Scientist: The target is an acetyltransferase (GNAT) family protein from unclassified Lachnospiraceae.

Target sequence: MFKAVTTLSKRYKNDIRKLVQASDSEFVPPLSARGSTTQKNLEESAATDAPTDYFNTLITQSFILCIKGFHVVGFLSYIPDHKLEAGDNVNMTCDYISTIIVDPRHRNHGITTAMYHKLFKHRPGKIYATRTWSLNHTHISLLNKLGFSLILTLKDDRGAGVDTVYYSKGH

Starting minibinder sequence: EPKFTDKQNAKIERILDEGFDEIERILKKKGITDPKEIEKKQNAMRDGFYEFVKTKEGHDEVFQ

This is the structural model for those sequences.
Amino acid sequence: MFKAVTTLSKRYKNDIRKLVQASDSEFVPPLSARGSTTQKNLEESAATDAPTDYFNTLITQSFILCIKGFHVVGFLSYIPDHKLEAGDNVNMTCDYISTIIVDPRHRNHGITTAMYHKLFKHRPGKIYATRTWSLNHTHISLLNKLGFSLILTLKDDRGAGVDTVYYSKGH
Amino acid sequence: EPKFTDKQNAKIERILDEGFDEIERILKKKGITDPKEIEKKQNAMRDGFYEFVKTKEGHDEVFQ
Repeated sequence: MFKAVTTLSKRYKNDIRKLVQASDSEFVPPLSARGSTTQKNLEESAATDAPTDYFNTLITQSFILCIKGFHVVGFLSYIPDHKLEAGDNVNMTCDYISTIIVDPRHRNHGITTAMYHKLFKHRPGKIYATRTWSLNHTHISLLNKLGFSLILTLKDDRGAGVDTVYYSKGH
Repeated sequence: EPKFTDKQNAKIERILDEGFDEIERILKKKGITDPKEIEKKQNAMRDGFYEFVKTKEGHDEVFQ
């Protein structure tokens, strides 16, 4: 089941916390090295033991949830009508997709694609934007298939040879 | 994975949220404040409720 929510129950927050903790090191830099979901300078990140600050920022946002067996097994978080400022040239109002995590046991079943489509149906006519690291080829391939286009590359933003790439879709 | 109507899903959400709050309240009264221990009991209730509502008897009892 896919569900759009703007407020998380305690039950959903607990599931999301576990997904964030389990996926922490899959991000570059890790989520535990970040102070927020929108932190601009990722090289200034300082490692901690847990992604607590990232999570505390995340849970205030809007969500598309994938629910199985009454558990959240995947989520897409977004900031509706966000004022995105990135690099020197990007300044736009968009639905900013900040975090996508799917439980490893449920991956490769089209959950991420379905959550994107649920967002587009729930929030029609918006400009959507997201960012990832330049070597995240699987996600970049998906973004291209969904009709996103590259709008900004921040060279070495996540370490030498690892760029941040911003993608957008819509008008 | 069984499918529920929007009305059935709303009832499920209320039952589970009330159960989470009640389990936390009872455990805290007993001096159990560790979030991991509280969450373990809450998840056991949620998983048990899911298995119950999947049965014909459980479905009929909850939704009539």

All structures and effects on binding here are computed, not measured.

What happens with binder mutations E13V in helix 1 and F49Y in helix 2?

Colleague: They are predicted to impair binding severely. In the starting design, E13 forms salt bridges with target K3 and R11 and a hydrogen bond to target Y12, while F49 rests against target F70. The mutant cannot be placed reliably on the target. Valine cannot supply those polar contacts, a plausible cause, though tyrosine's added hydroxyl may contribute.

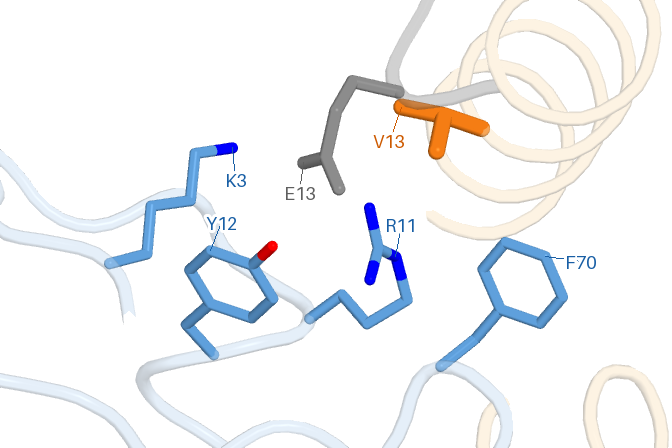
Binder E13V, with the old side chain gray, the new one orange, and target K3, R11, Y12 and F70 blue. The close-ups each come from a single predicted structure, whose polar contacts are dashed; the text counts only contacts that most of the models share.

Scientist: What about D17N and D21S, both in helix 1?

Colleague: That mutant is expected to be a much weaker binder than the start, with no dependable bound arrangement. D17 pairs with target R11, and D21 with target K10. Asparagine and serine can hydrogen bond but are neutral, so the likely cost is reduced attraction to this positive patch.

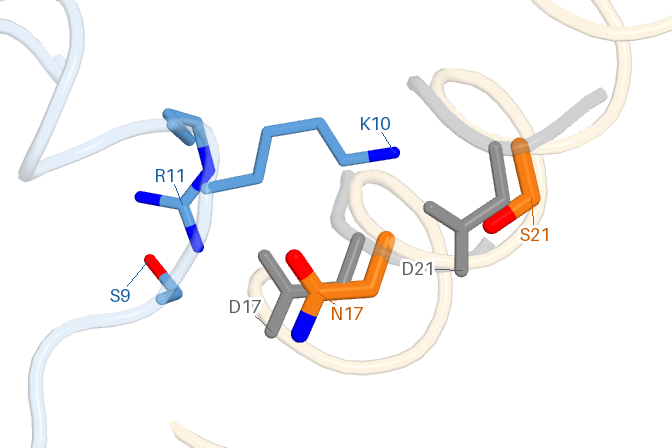
Binder D17N and D21S, laid onto the earlier pose, near target S9, K10 and R11.

Scientist: And E1M at the N-terminus, with F20Y in helix 1?

Colleague: The pair is computed to be strongly unfavorable. E1 lies against target K68 and hydrogen bonds to the backbone of target G69, whereas methionine only grazes K68. Y20 keeps the contact F20 has with target R11. The visible loss is at position 1, but neither mutation is isolated.

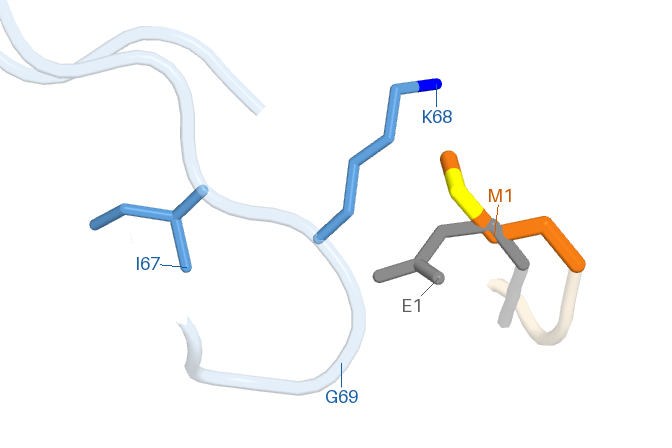
Binder E1M beside target I67, K68 and G69.

Scientist: How do N9Q and E13N in helix 1 fare?

Colleague: They are predicted to impair binding greatly. N9 only brushes target M1, while E13N removes the charge that pairs with target K3 and R11. That seems the likelier problem, although the mutant's placement is too uncertain to show new contacts.

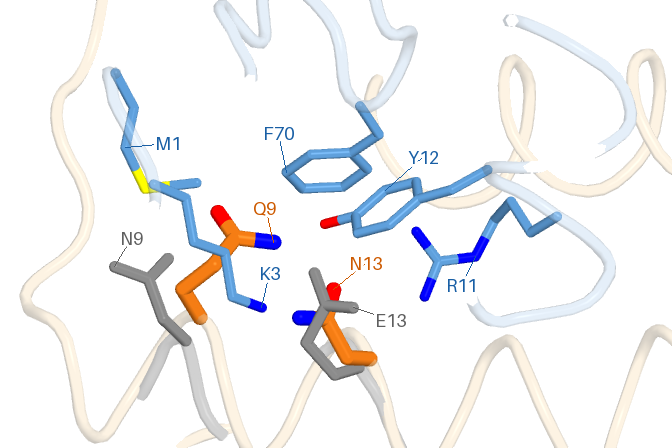
Binder E13N and N9Q, overlaid on the earlier pose, with target M1, K3, R11, Y12 and F70.

Scientist: Suppose F4Y, in the N-terminal loop, comes with D21Y.

Colleague: A far weaker binder is expected, and no convincing complex emerges. The original F4 sits against target F70, so tyrosine brings a polar group to a nonpolar contact. D21Y trades the salt bridge to target K10 for a bulky neutral ring. Either could be responsible.

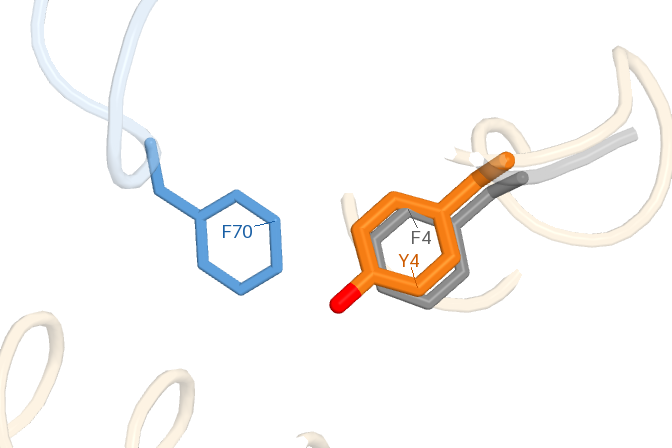
Binder F4Y, superimposed on the earlier pose, beside target F70.

Scientist: What does E13Q do alongside D47M in helix 2?

Colleague: Together they are computed to be highly unfavorable. Glutamine has glutamate's reach but no charge to offer target K3 and R11, and methionine is a poor substitute for D47's hydrogen bond to target H71. Those are inferences from the old contacts, since the new interface is unresolved.

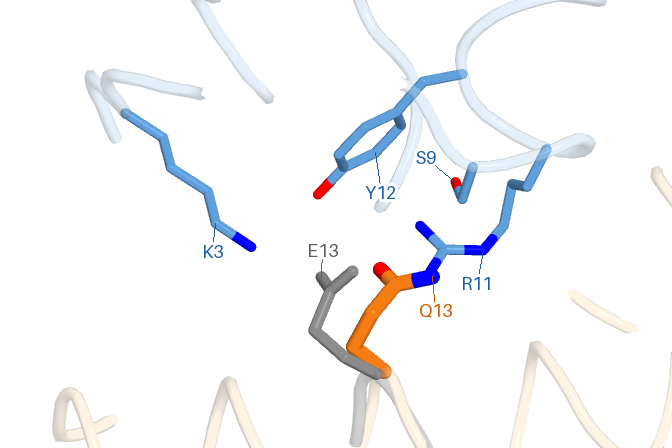
Binder E13Q, laid onto the earlier pose, near target K3, S9, R11 and Y12.

Scientist: And F4N with D17G?

Colleague: These are predicted to impair binding sharply, leaving no trustworthy pose. F4N removes a ring that touches target F70, and D17G removes a salt bridge to target R11. Glycine also tends to destabilize helices, so helix 1 itself may suffer.

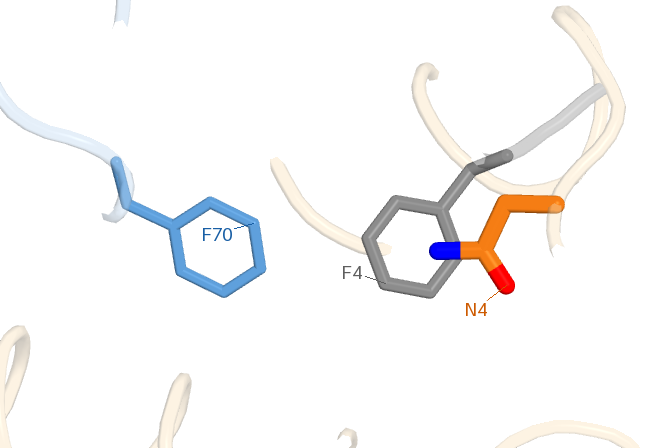
Binder F4N, overlaid on the earlier pose, next to target F70.

Scientist: How about D21N with E39I in helix 2?

Colleague: This is expected to be a much weaker binder. D21N neutralizes the partner of target K10, while E39I puts a branched hydrocarbon where glutamate meets the polar target N14. Both reduce the binder's negative charge, which may matter, but the mutant's position on the target is uncertain.

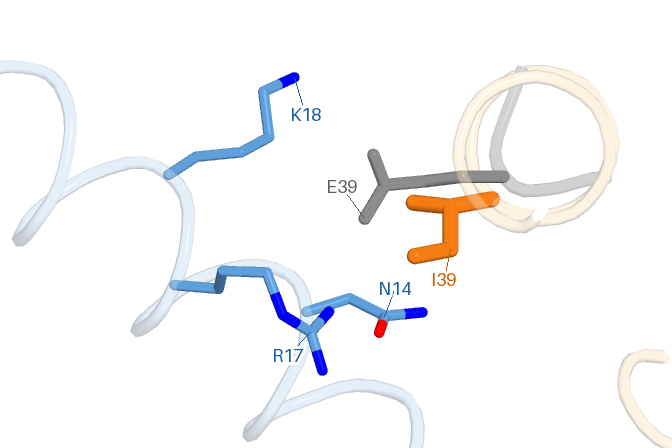
Binder E39I, superimposed on the earlier pose, with target N14, R17 and K18.

Scientist: What comes of F20Y with R46K in helix 2?

Colleague: The combination is computed to be very unfavorable, without a reliable pose. F20 leans on target R11. R46 touches target R11, F70 and H71, forms a salt bridge with target D15, and hydrogen bonds to H71 and the F70 backbone. Lysine keeps the charge but may be unable to sustain that network without arginine's broad guanidinium group. F20Y could share the blame.

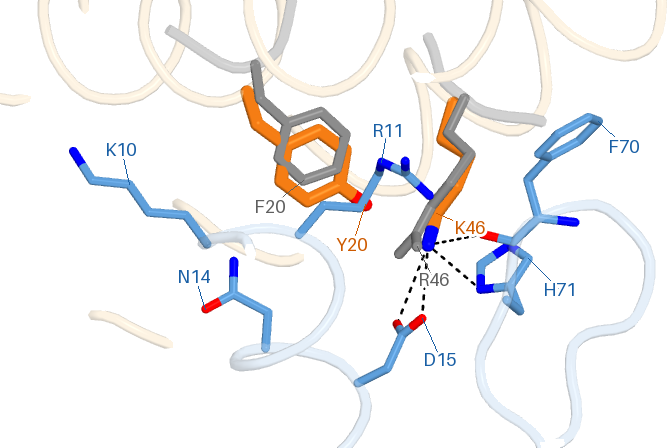
Binder R46K and F20Y among target K10, R11, N14, D15, F70 and H71.

Scientist: What about E13D with E57L in helix 3?

Colleague: That pair is predicted to improve binding, and the mutant replaces the start as the working design. D13 retains the salt bridges to target K3 and R11 and the hydrogen bond to target Y12. Position 57 has no lasting target contact before or after.

Elsewhere, binder D17 gains a hydrogen bond to target S9, and binder F20 reaches target K10 and N14. The binder loses D21's salt bridge to target K10, E39's contact with target N14 and R46's packing against target F70. The shorter acid may seat helix 1 more favorably while preserving its charge, but leucine may also help through the binder's fold.

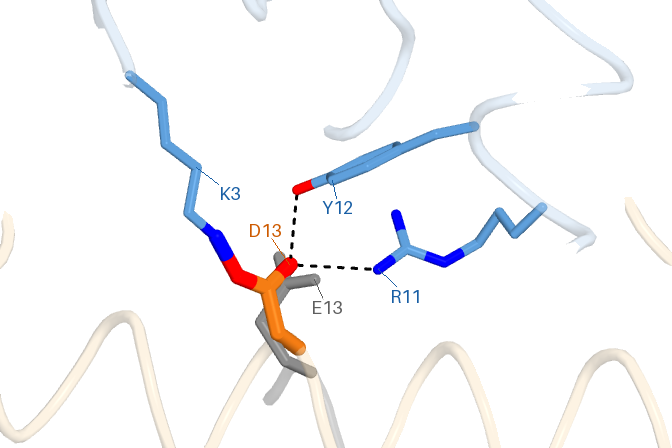
Binder E13D with target K3, R11 and Y12.

Scientist: On that background, what do M45F in helix 2 and H59F in helix 3 do?

Colleague: The result is expected to be a stronger binder, so both join the working design. Neither position touches the target consistently, before or after. Binder R46 regains its packing against target F70, while the recently added contacts of D17 with target S9 and F20 with target K10 and N14 disappear. The contacts do not clearly explain the gain; better packing within the binder is one possibility.

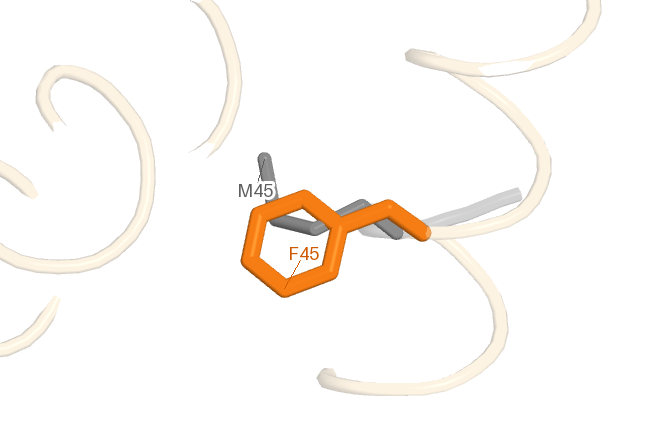
Binder M45F, with no target residue close enough to be drawn.

Scientist: How does D17N with D47E compare with this working design?

Colleague: It is computed to be strongly unfavorable. N17 exchanges the salt bridge to target R11 for hydrogen bonds to target R11 and Y12, and E47 loses the hydrogen bond to target H71. The binder shifts: its N9 bonds to the target G69 backbone, and its D13 adds contacts with target M1 and R11. Meanwhile binder E1 leaves target K68 and G69, and binder E39 loses the salt bridge it has in the working design with target K18. The new contacts apparently fail to compensate.

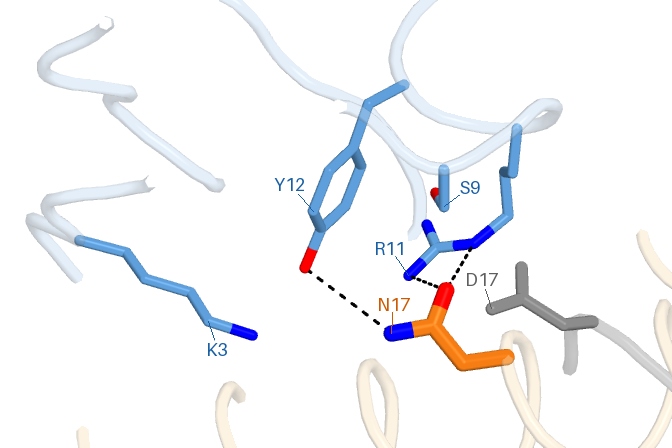
Binder D17N near target K3, S9, R11 and Y12.

Scientist: And I12L in helix 1 with Y50W in helix 2?

Colleague: They are predicted to impair binding substantially. Position 12 still touches target F70, and position 50 still meets target G69 and F70, but binder F4 loses contact with F70. Reshaping the cluster around that ring may push F4 aside, although this only partly explains so large an effect.

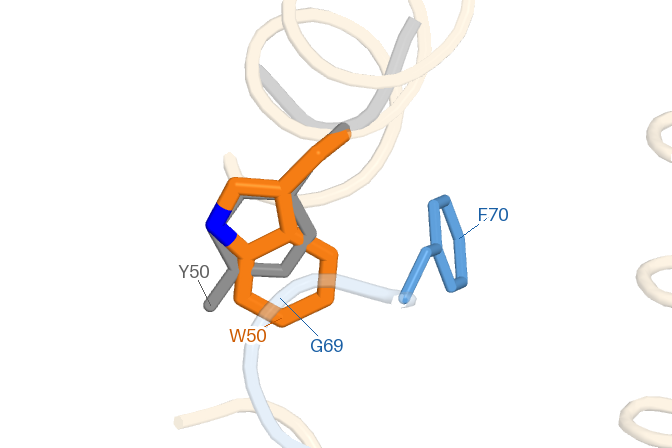
Binder Y50W beside target G69 and F70.

Scientist: What happens with E39R and F49W, both in helix 2?

Colleague: A weaker binder is expected. E39 lies against target K18 and forms a salt bridge with it; arginine, sharing lysine's charge, makes no steady target contact. Tryptophan only skims target F70, where F49 packs. Binder R46 recovers a hydrogen bond to target H71, but the charge reversal, the poorer ring fit or both seem to outweigh it.

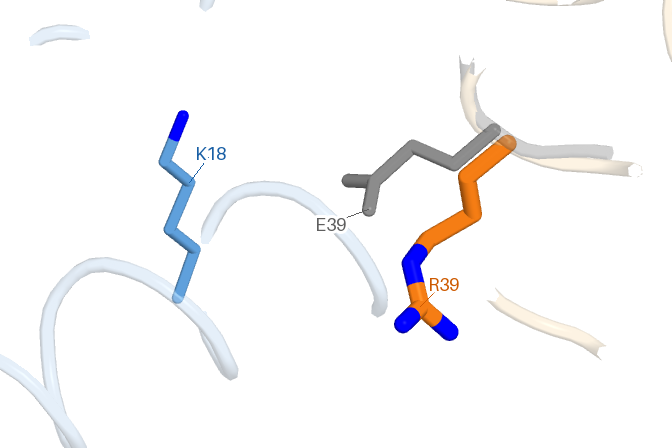
Binder E39R near target K18.

Scientist: What if E39D is paired with E1L?

Colleague: That is computed to be unfavorable. D39 keeps the salt bridge to target K18 but loses the packing, and L1 gives up target K68 and G69. Binder V53 also parts from target F70. These losses plausibly outweigh new hydrogen bonds from the binder's D13 backbone to target R11 and from its D17 to target S9.

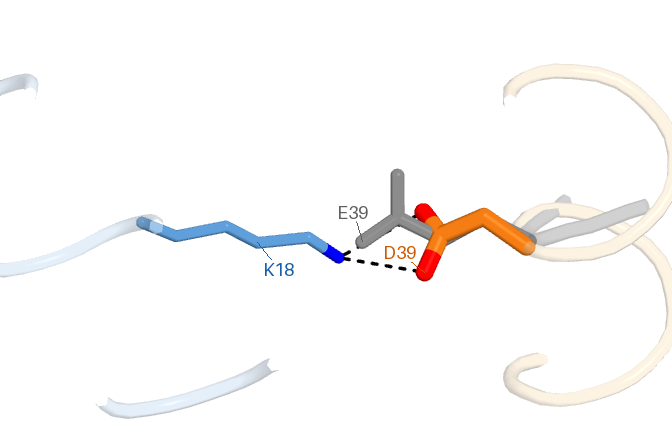
Binder E39D next to target K18.

Scientist: How do L16W and F20Y in helix 1 fare?

Colleague: They are predicted to impair binding severely, and no credible pose results. L16 nestles against target R11 and F70, with F20 also on R11. Tryptophan may be too large for that space. Every mutant containing F20Y so far fares badly, but it always comes with another mutation.

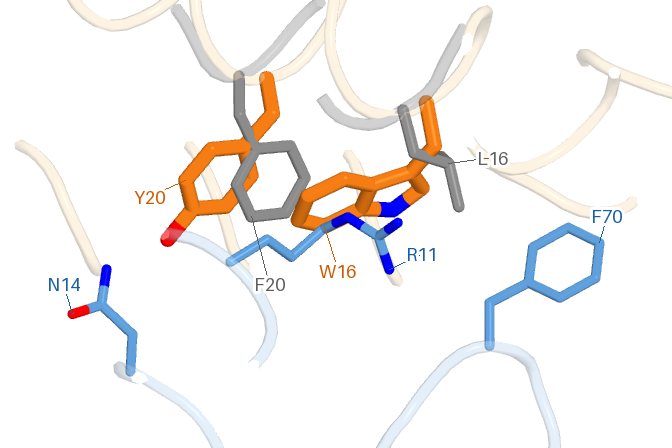
Binder L16W and F20Y, laid onto the earlier pose, with target R11, N14 and F70.

Scientist: What about N9Q with T55S, in the loop after helix 2?

Colleague: This mutant is expected to be a far weaker binder. Q9 touches target M1, as N9 does in the working design, and position 55 has no stable target contact either way. Binder F4 gains target G69, and binder E39 gains target N14 and a salt bridge to target R17. However, binder D47, Y50 and V53 lose their contacts with target H71, G69 and F70, respectively. Helix 2 may be loosening its hold, though why these modest mutations would cause that is unclear.

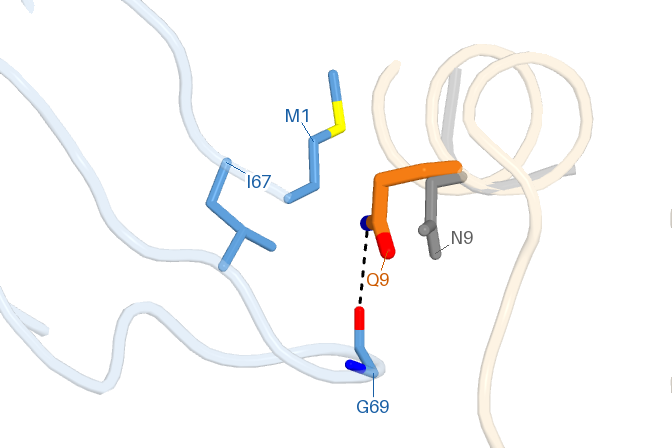
Binder N9Q, with the old binder laid onto the new pose, near target M1, I67 and G69.

Scientist: And F4Y together with D47E?

Colleague: The pair is computed to be highly unfavorable. Y4 scarcely reaches target F70, where F4 packs, and E47 keeps only a glancing contact with target H71 in place of a hydrogen bond. Binder D17 gains a bond to target S9. Similar chemistry may be insufficient here when the side chain's dimensions change.

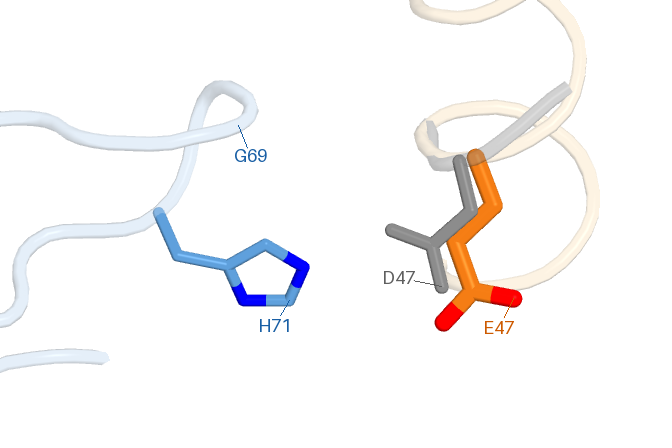
Binder D47E beside target G69 and H71.

Scientist: What do F20K and Y50F do?

Colleague: They are predicted to impair binding greatly, with no reliable placement on the target. F20K puts a positive charge where a ring lay against target R11, which probably causes repulsion. Y50F removes the hydroxyl from a residue touching target G69 and F70, and its share cannot be separated.

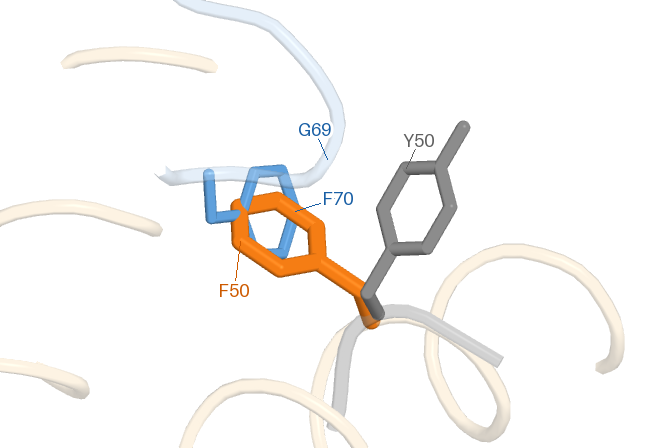
Binder Y50F, overlaid on the earlier pose, with target G69 and F70.

Scientist: Which design comes out best overall?

Colleague: The one carrying E13D, M45F, E57L and H59F. It is expected to be a much stronger binder than the start, and its interface is predicted with confidence.

Final sequence: EPKFTDKQNAKIDRILDEGFDEIERILKKKGITDPKEIEKKQNAFRDGFYEFVKTKLGFDEVFQ

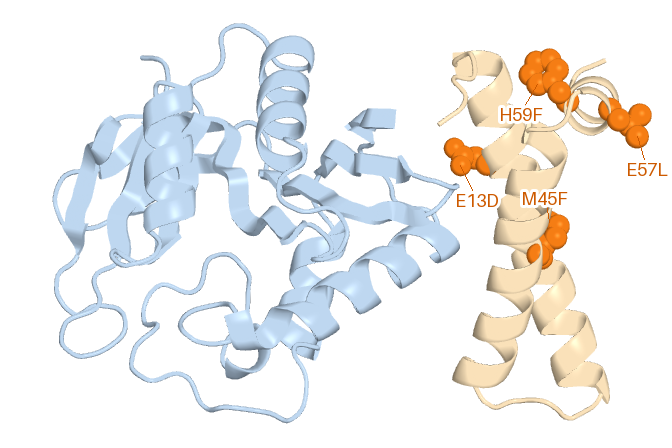
The whole final complex, with the target pale blue, the binder pale orange and side chains that differ from the start as orange spheres.

Scientist: So what does this target want from a binder?

Colleague: The predictions favor a close hydrophobic fit around target F70, supplied by binder F4, I12, L16, F49, Y50 and V53. They also favor acids facing the target's positive residues: binder D13 toward K3 and R11, D17 toward R11, E24 toward K10 and E39 toward K18. Binder D21's salt bridge appears dispensable.

At the edges, the favored binder has phenylalanine at 20 against target R11, arginine at 46 linking target D15 to the F70 backbone, aspartate at 47 for target H71, and glutamate at 1 for target K68 and G69. Hydrophobic residues at 45, 57 and 59 accompany the predicted gains without steadily touching the target.

The predictions disfavor neutralizing or reversing the interface acids, adding positive charge at position 20, and making the cluster around target F70 bulkier or more polar. Because the mutations all come in pairs, each single-position preference remains an inference.